The target is an XRE family transcriptional regulator from Parafrankia sp. EUN1f.

Target sequence: MMAVMASTTVRVDGTEIRRRRIWLRYPQREMAAKIGMDQGYLSRLECGRRDRVSVQMLARIEAHLGRLDEPASTPRPSIPVESS

Starting minibinder: SPEEARRFAEEAGRRIASIVEQVGRATDPAEKERLVQAAGRVVDEVARDMAPEHREAFRDRLYRGMDELRPADQGLFLAVVDRYEDLLRAQEQ

Predicted complex (target, then binder):
Amino acid sequence: MMAVMASTTVRVDGTEIRRRRIWLRYPQREMAAKIGMDQGYLSRLECGRRDRVSVQMLARIEAHLGRLDEPASTPRPSIPVESS
Amino acid sequence: SPEEARRFAEEAGRRIASIVEQVGRATDPAEKERLVQAAGRVVDEVARDMAPEHREAFRDRLYRGMDELRPADQGLFLAVVDRYEDLLRAQEQ
Repeated sequence: MMAVMASTTVRVDGTEIRRRRIWLRYPQREMAAKIGMDQGYLSRLECGRRDRVSVQMLARIEAHLGRLDEPASTPRPSIPVESS
Repeated sequence: SPEEARRFAEEAGRRIASIVEQVGRATDPAEKERLVQAAGRVVDEVARDMAPEHREAFRDRLYRGMDELRPADQGLFLAVVDRYEDLLRAQEQ
């Protein structure tokens, strides 16, 4: 089955995306490549010119940055420990 | 009429979905460019003619379509999304 089962899109806080990416020292190009996103698109999200992604794309972003709907619960980095 | 507005919105969404699928399958850059231009024409019609209550659903279709594409094709389709957002922003004035 090759049909795409896209659901709705969601608004995202691009400032928070940028802040977390930079705090993790994650180059924008590398993150875009890993999540399967055009770097220009990610750049537009981070600067606020666009504020919307599909649910599937959000899940990929959150796999790298943590859940964006949790405003103050960023845990202390226990790097290098990452539980799956 | 509400029925006509719904049919217009559904057809516009189907046209975008079809174009996105074709962009993803095409290997010829010139064909991708023609498809992107076709999507731009759909956006122009929608911004002009779609009833306001259907505009959000069409926006969702554009972003879902873009997000389904591989990154290089997302970059091409981003121009279509940008065009729609700019046209809607201009109408707020």

All structures and binding effects here are predictions from modelled interfaces, not measurements.

## Alanine at 78

What happens with alanine in place of the binder's Leu78, which rests against the target's Tyr41 and Arg44 from helix 4?

It is expected to hurt, so the starting design remains the parent, the best design so far. Alanine only grazes those residues, probably giving up packing with little in return. The binder's Asp60 also loses its salt bridge to target Arg52.

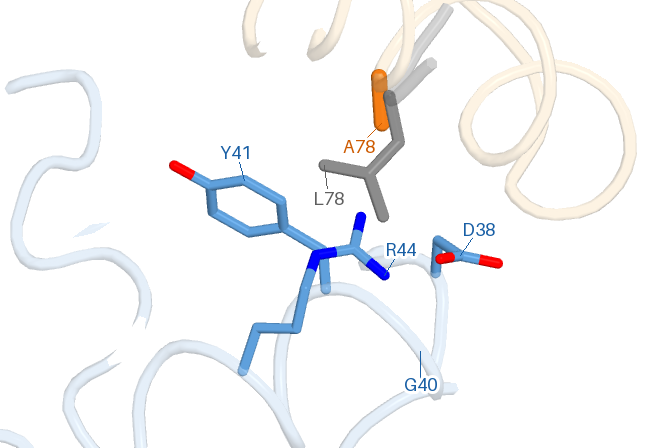
Alanine in place of binder Leu78 near target Tyr41 and Arg44, with the old side chain gray, the new one orange and the target's residues blue. Each close-up shows one of several predicted models, with close polar atoms joined by dashes; the discussion ignores those that don't recur across predictions.

## Positions 82 and 85

How does the binder fare with glutamine in place of Asp82 and tyrosine in place of Glu85? Asp82 forms salt bridges with the target's Arg44 and Arg50, and Glu85 lies against Arg50.

The pair is expected to hurt badly and is dropped. The variant has no reliable modelled pose. Removing negative charge beside these arginines may be responsible, but neither substitution can be blamed individually.

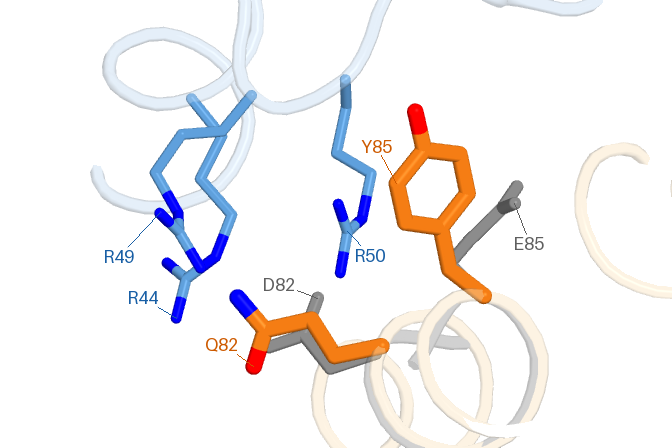
Glutamine at 82 and tyrosine at 85, overlaid on the parent's pose near target Arg44, Arg49 and Arg50.

## Serine at 78

What about serine in place of the binder's Leu78, the residue lying against target Tyr41 and Arg44?

This is expected to help, and the variant becomes the parent. Ser78 hydrogen-bonds to target Arg50, which also gains contact with binder Met66 while losing Glu85. The salt bridge from binder Asp60 disappears, as it does with alanine. Since alanine is also small, the likely advantage is serine's hydroxyl.

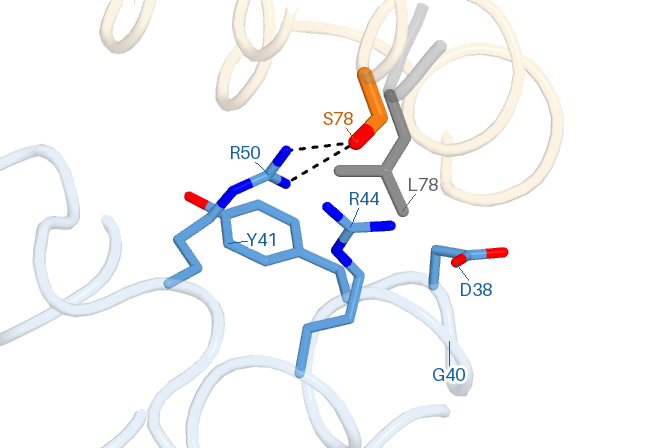
Serine in place of Leu78, with target Tyr41, Arg44 and Arg50.

## Glutamate at 72

Does glutamate in place of the binder's Ala72, a helix 4 residue with no stable target contact, matter?

It is expected to make little difference, and the parent stays. Glutamate finds no lasting partner on the target either.

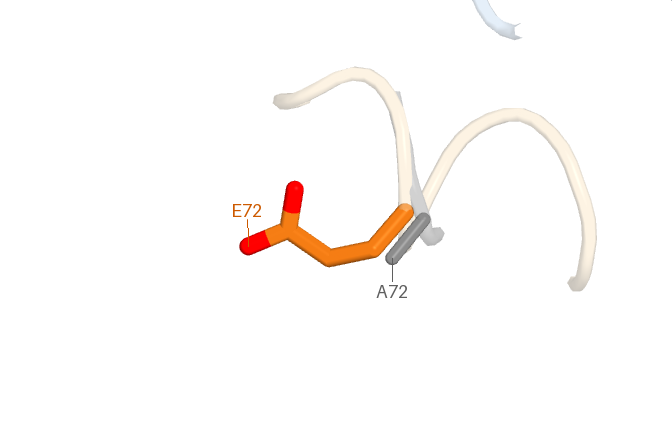
Glutamate in place of Ala72, with no target residue near enough to show.

## Positions 60 and 67

What follows from leucine in place of Asp60 and serine in place of Asp67, both on binder helix 3? Asp60 hydrogen-bonds to the target's Thr9 and the backbone of Thr8. Asp67 hydrogen-bonds to target Tyr41 and Ser54, including the Ser54 backbone, and lies against Met57.

Together they are expected to hurt severely, and both are discarded. No dependable pose emerges. Lost hydrogen bonds are a plausible cause, though this variant cannot separate the two sites.

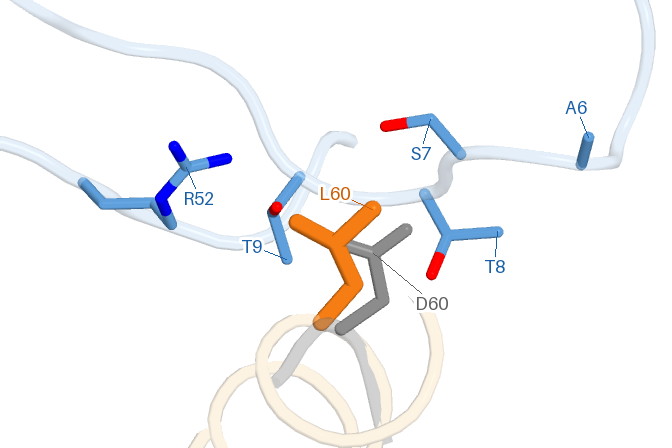
Leucine in place of Asp60, overlaid on the parent's pose near target Ser7, Thr8 and Thr9.

## Tryptophan at 67

How does tryptophan in place of the binder's Asp67 fare, where the aspartate bonds to target Tyr41 and Ser54 and touches Met57?

It is expected to hurt greatly and is not kept. The modelled placement becomes uncertain. A bulky indole probably fits poorly here, and it cannot accept hydrogen bonds as a carboxylate does.

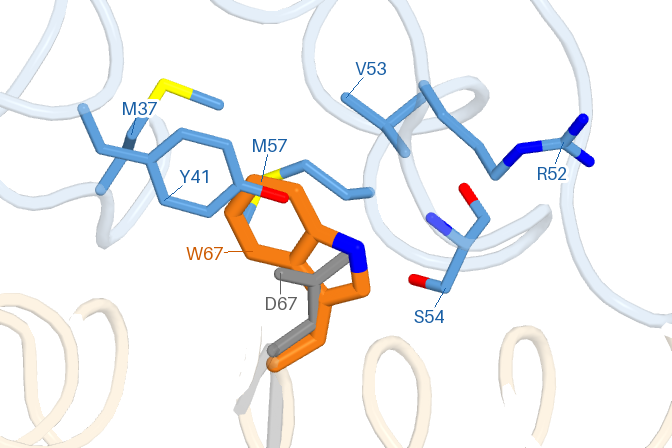
Tryptophan in place of Asp67, overlaid on the parent's pose near target Tyr41, Ser54 and Met57.

## Proline at 79

What does proline in place of the binder's Ala79 do? This helix 4 alanine has no persistent contact with the target.

The substitution is expected to help, and it joins Ser78 in the new parent. Proline makes no persistent contact either, so contacts do not explain the gain. It usually disrupts helices and might reshape the backbone beside Ser78, but that is conjecture.

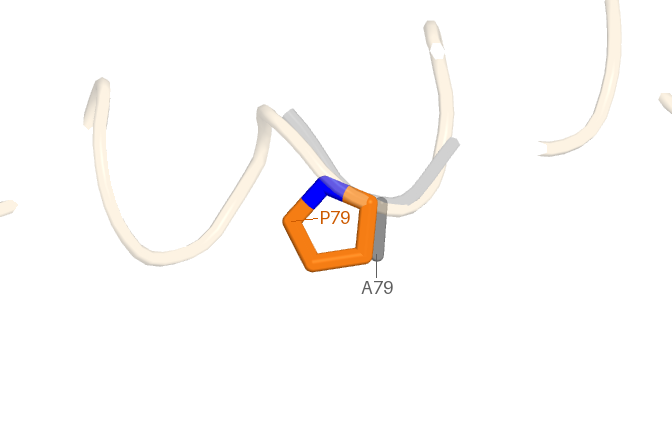
Proline in place of Ala79, with no target residue within drawing range.

## Glutamine at 60

What is the effect of glutamine in place of the binder's Asp60, which now hydrogen-bonds to target Ser7, Thr9 and the Thr8 backbone?

It is expected to hurt badly, so aspartate stays. The variant cannot be placed with confidence. Glutamine is polar but longer and uncharged, which suggests that this target segment prefers the reach and charge of a short carboxylate.

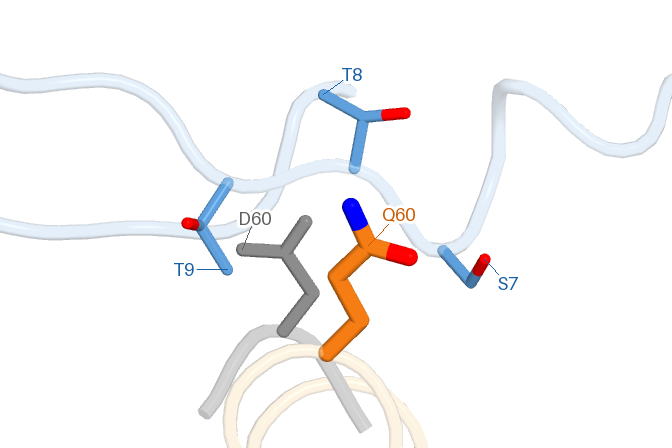
Glutamine in place of Asp60, with target Ser7, Thr8 and Thr9.

## Alanine at 67

What comes of alanine in place of the binder's Asp67, the hydrogen-bond partner of target Tyr41 and Ser54?

This is expected to hurt severely, leaving the parent unchanged. No trustworthy pose is found. Alanine is too small to crowd the site, so missing hydrogen bonds are the likelier explanation, one that also fits tryptophan.

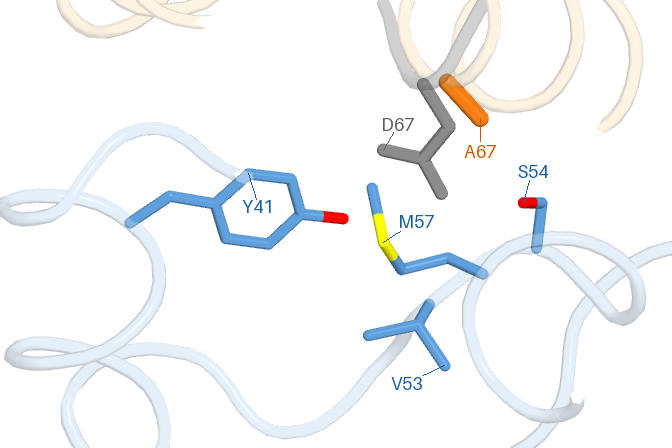
Alanine in place of Asp67, overlaid on the parent's pose near target Tyr41, Ser54 and Met57.

## Isoleucine at 66

How does isoleucine in place of the binder's Met66 compare? The methionine reaches from helix 3 to target Tyr41 and Arg50.

The swap is expected to hurt greatly and is dropped. Isoleucine only brushes Tyr41, and binder Gln74 loses its packing against target Met37. New contacts from binder Val81 and Asp82 to target arginines do not compensate. The shorter, branched side chain probably lacks methionine's flexible reach.

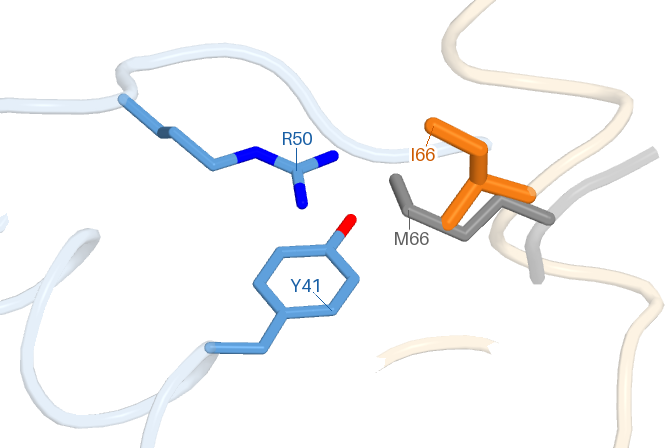
Isoleucine in place of Met66, with target Tyr41 and Arg50.

## Positions 61 and 64

What happens with asparagine in place of Arg61 and valine in place of Arg64 on binder helix 3? Arg61 has no stable target contact, while Arg64 skims the target's Thr8, Ser54 and Gln56.

The pair is expected to help, and both pass into the parent. Asn61 makes no lasting contact and Val64 only skims Thr8 and Ser54, so contacts explain little. Less positive charge may suit this arginine-rich target, but neither substitution can be credited alone.

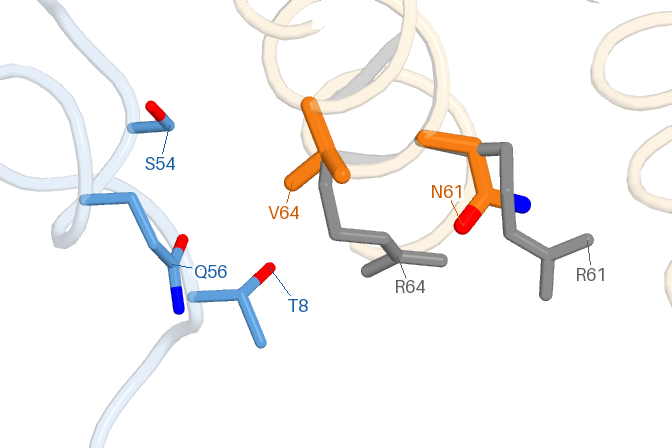
Asparagine at 61 and valine at 64, with target Thr8, Ser54 and Gln56.

## Glycine at 85

Does glycine in place of the binder's Glu85 change anything, given that this glutamate now has no steady hold on the target?

It is expected to hurt, and glutamate is retained. Glycine has no steady contact either, leaving the cause unclear. It may loosen helix 4 or remove a useful long-range attraction to the target's arginines.

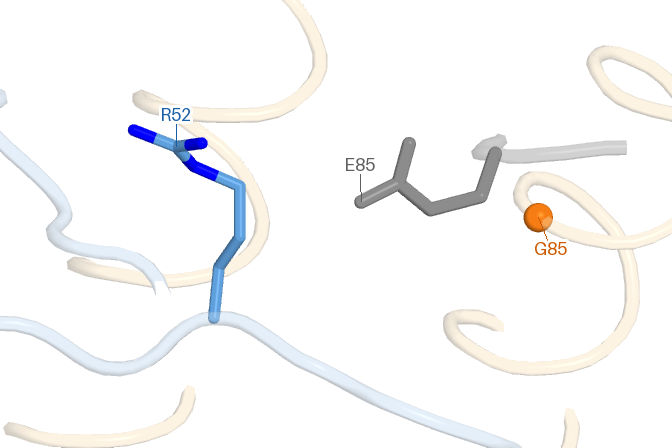
Glycine in place of Glu85, with target Arg52.

## Phenylalanine at 60

What about phenylalanine in place of the binder's Asp60, which hydrogen-bonds to target Ser7 and Thr9?

It is expected to hurt, and the parent stands. The ring settles against target Ala6, Ser7 and Thr8, while binder Glu56 gains a salt bridge to target Arg52. This packing may explain why the penalty is smaller than with glutamine, but it apparently cannot replace aspartate's hydrogen bonds.

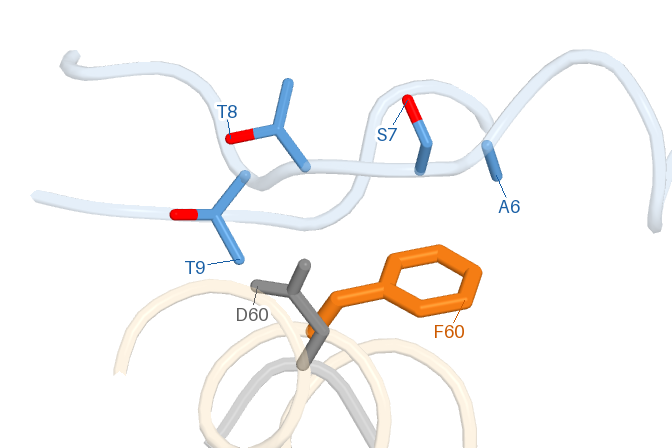
Phenylalanine in place of Asp60, with target Ala6, Ser7, Thr8 and Thr9.

## Valine at 74

How does the design respond to valine in place of the binder's Gln74? From helix 4, the glutamine hydrogen-bonds to the backbone of target Gly36 and Asp38 and touches Met37.

Valine is expected to hurt badly and is set aside. The model gives no convincing pose. Short and nonpolar, valine probably leaves this target loop without a hydrogen-bond partner.

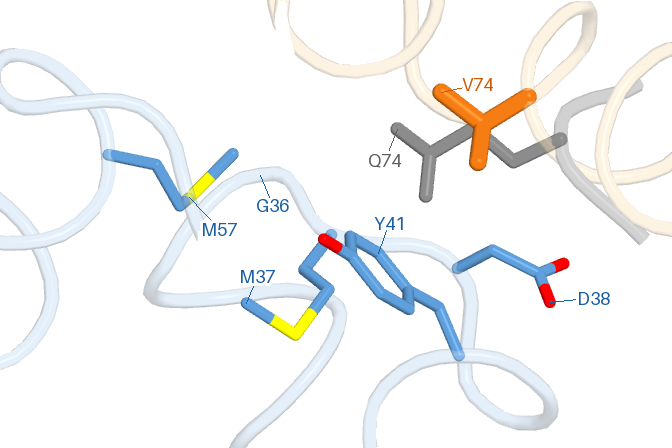
Valine in place of Gln74, with target Gly36, Met37 and Asp38.

## Phenylalanine at 82

What results from phenylalanine in place of the binder's Asp82, which forms salt bridges with target Arg44 and Arg50?

It is expected to leave binding about the same, so the parent keeps aspartate. The ring lies against target Tyr41, Arg44 and Arg50, while binder Ser78 loses its hydrogen bond to Arg50. Aromatic packing on arginines may offset the lost polar contacts. Losing this charge alone therefore seems insufficient to explain the earlier result with Gln82 and Tyr85.

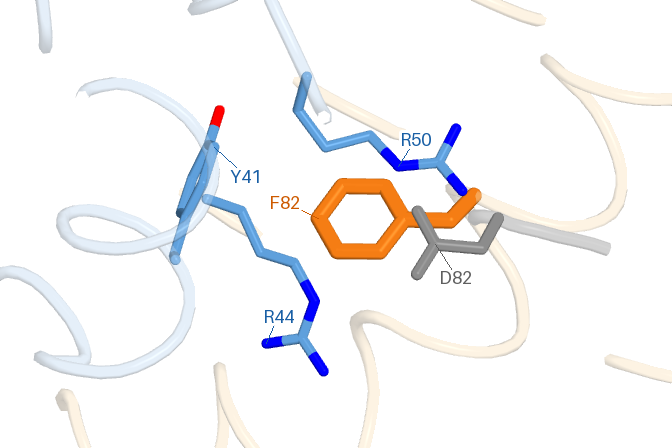
Phenylalanine in place of Asp82, with target Tyr41, Arg44 and Arg50.

## Arginine at 67

What does arginine in place of the binder's Asp67 do to the site formed by target Tyr41, Ser54 and Met57?

It is expected to hurt severely and is not carried forward. The pose is again unreliable. Arginine is long, positive and a hydrogen-bond donor, so, like tryptophan and alanine, it probably cannot take over aspartate's role as an acceptor.

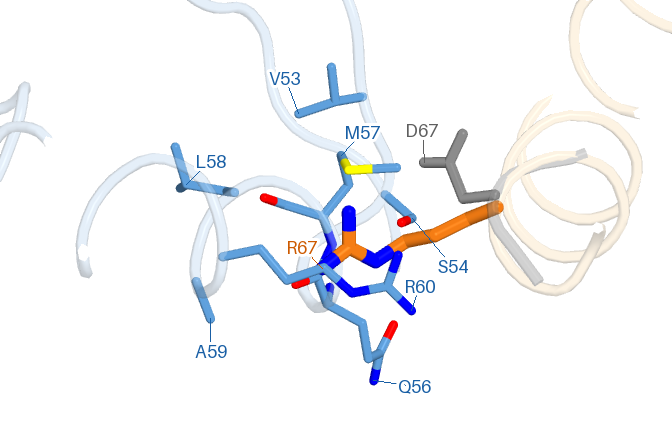
Arginine in place of Asp67, overlaid on the parent's pose near target Ser54, Met57 and Arg60.

## Positions 33 and 79

What happens with glutamine in place of Glu33 on binder helix 2 and alanine in place of Pro79 on helix 4? Neither existing residue touches the target consistently.

The pair is expected to have little effect, and the parent stays. Neither new residue gains a stable contact, though binder Asp60 regains a hydrogen bond to the target's Thr8 backbone. Proline thus looks dispensable here, although the accompanying substitution could mask its loss.

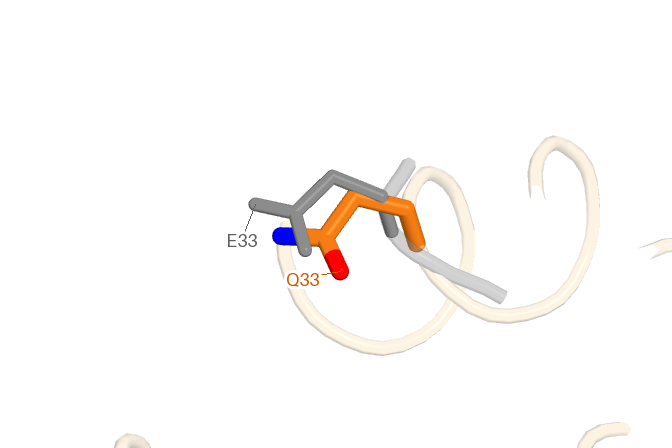
Glutamine in place of Glu33, with no target residue close enough to appear.

## What the target wants

The best design carries Asn61, Val64, Ser78 and Pro79. It has a confidently modelled interface and is predicted to bind far better than the starting design.

Final sequence: SPEEARRFAEEAGRRIASIVEQVGRATDPAEKERLVQAAGRVVDEVARDMAPEHREAFRDNLYVGMDELRPADQGLFSPVVDRYEDLLRAQEQ

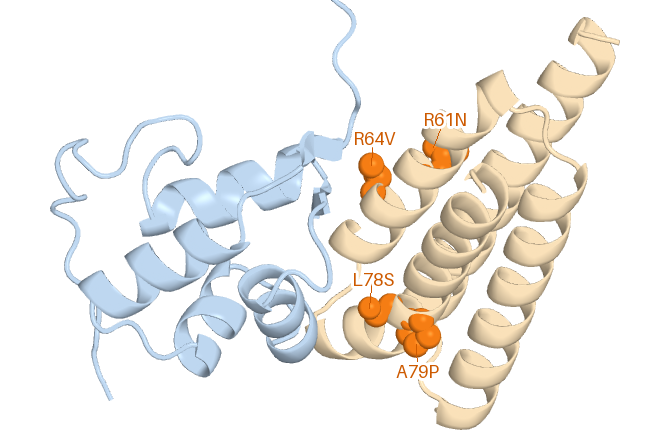
The final complex, with the target pale blue, the binder pale orange and side chains that differ from the start as orange spheres.

On binder helix 3, the predictions favor short carboxylates: Asp60 for the target's Ser7 and Thr9, and Asp67 for its Tyr41 and Ser54. They also favor long, flexible Met66 against target Tyr41. Binder Tyr63 lies against target Thr9, Arg50 and Arg52, though no variant tests it.

On helix 4, they favor glutamine's amide at 74 for the backbone of target Gly36 and Asp38, and a small hydroxyl side chain at 78 for target Arg50. Position 82 accepts either aspartate or an aromatic ring against target Arg44 and Arg50.

The predictions argue against replacing Asp60 or Asp67, and against isoleucine at 66, valine at 74, alanine at 78 and glycine at 85. Replacing binder Arg61 and Arg64 is favored as a pair, while the case for proline at 79 remains uncertain.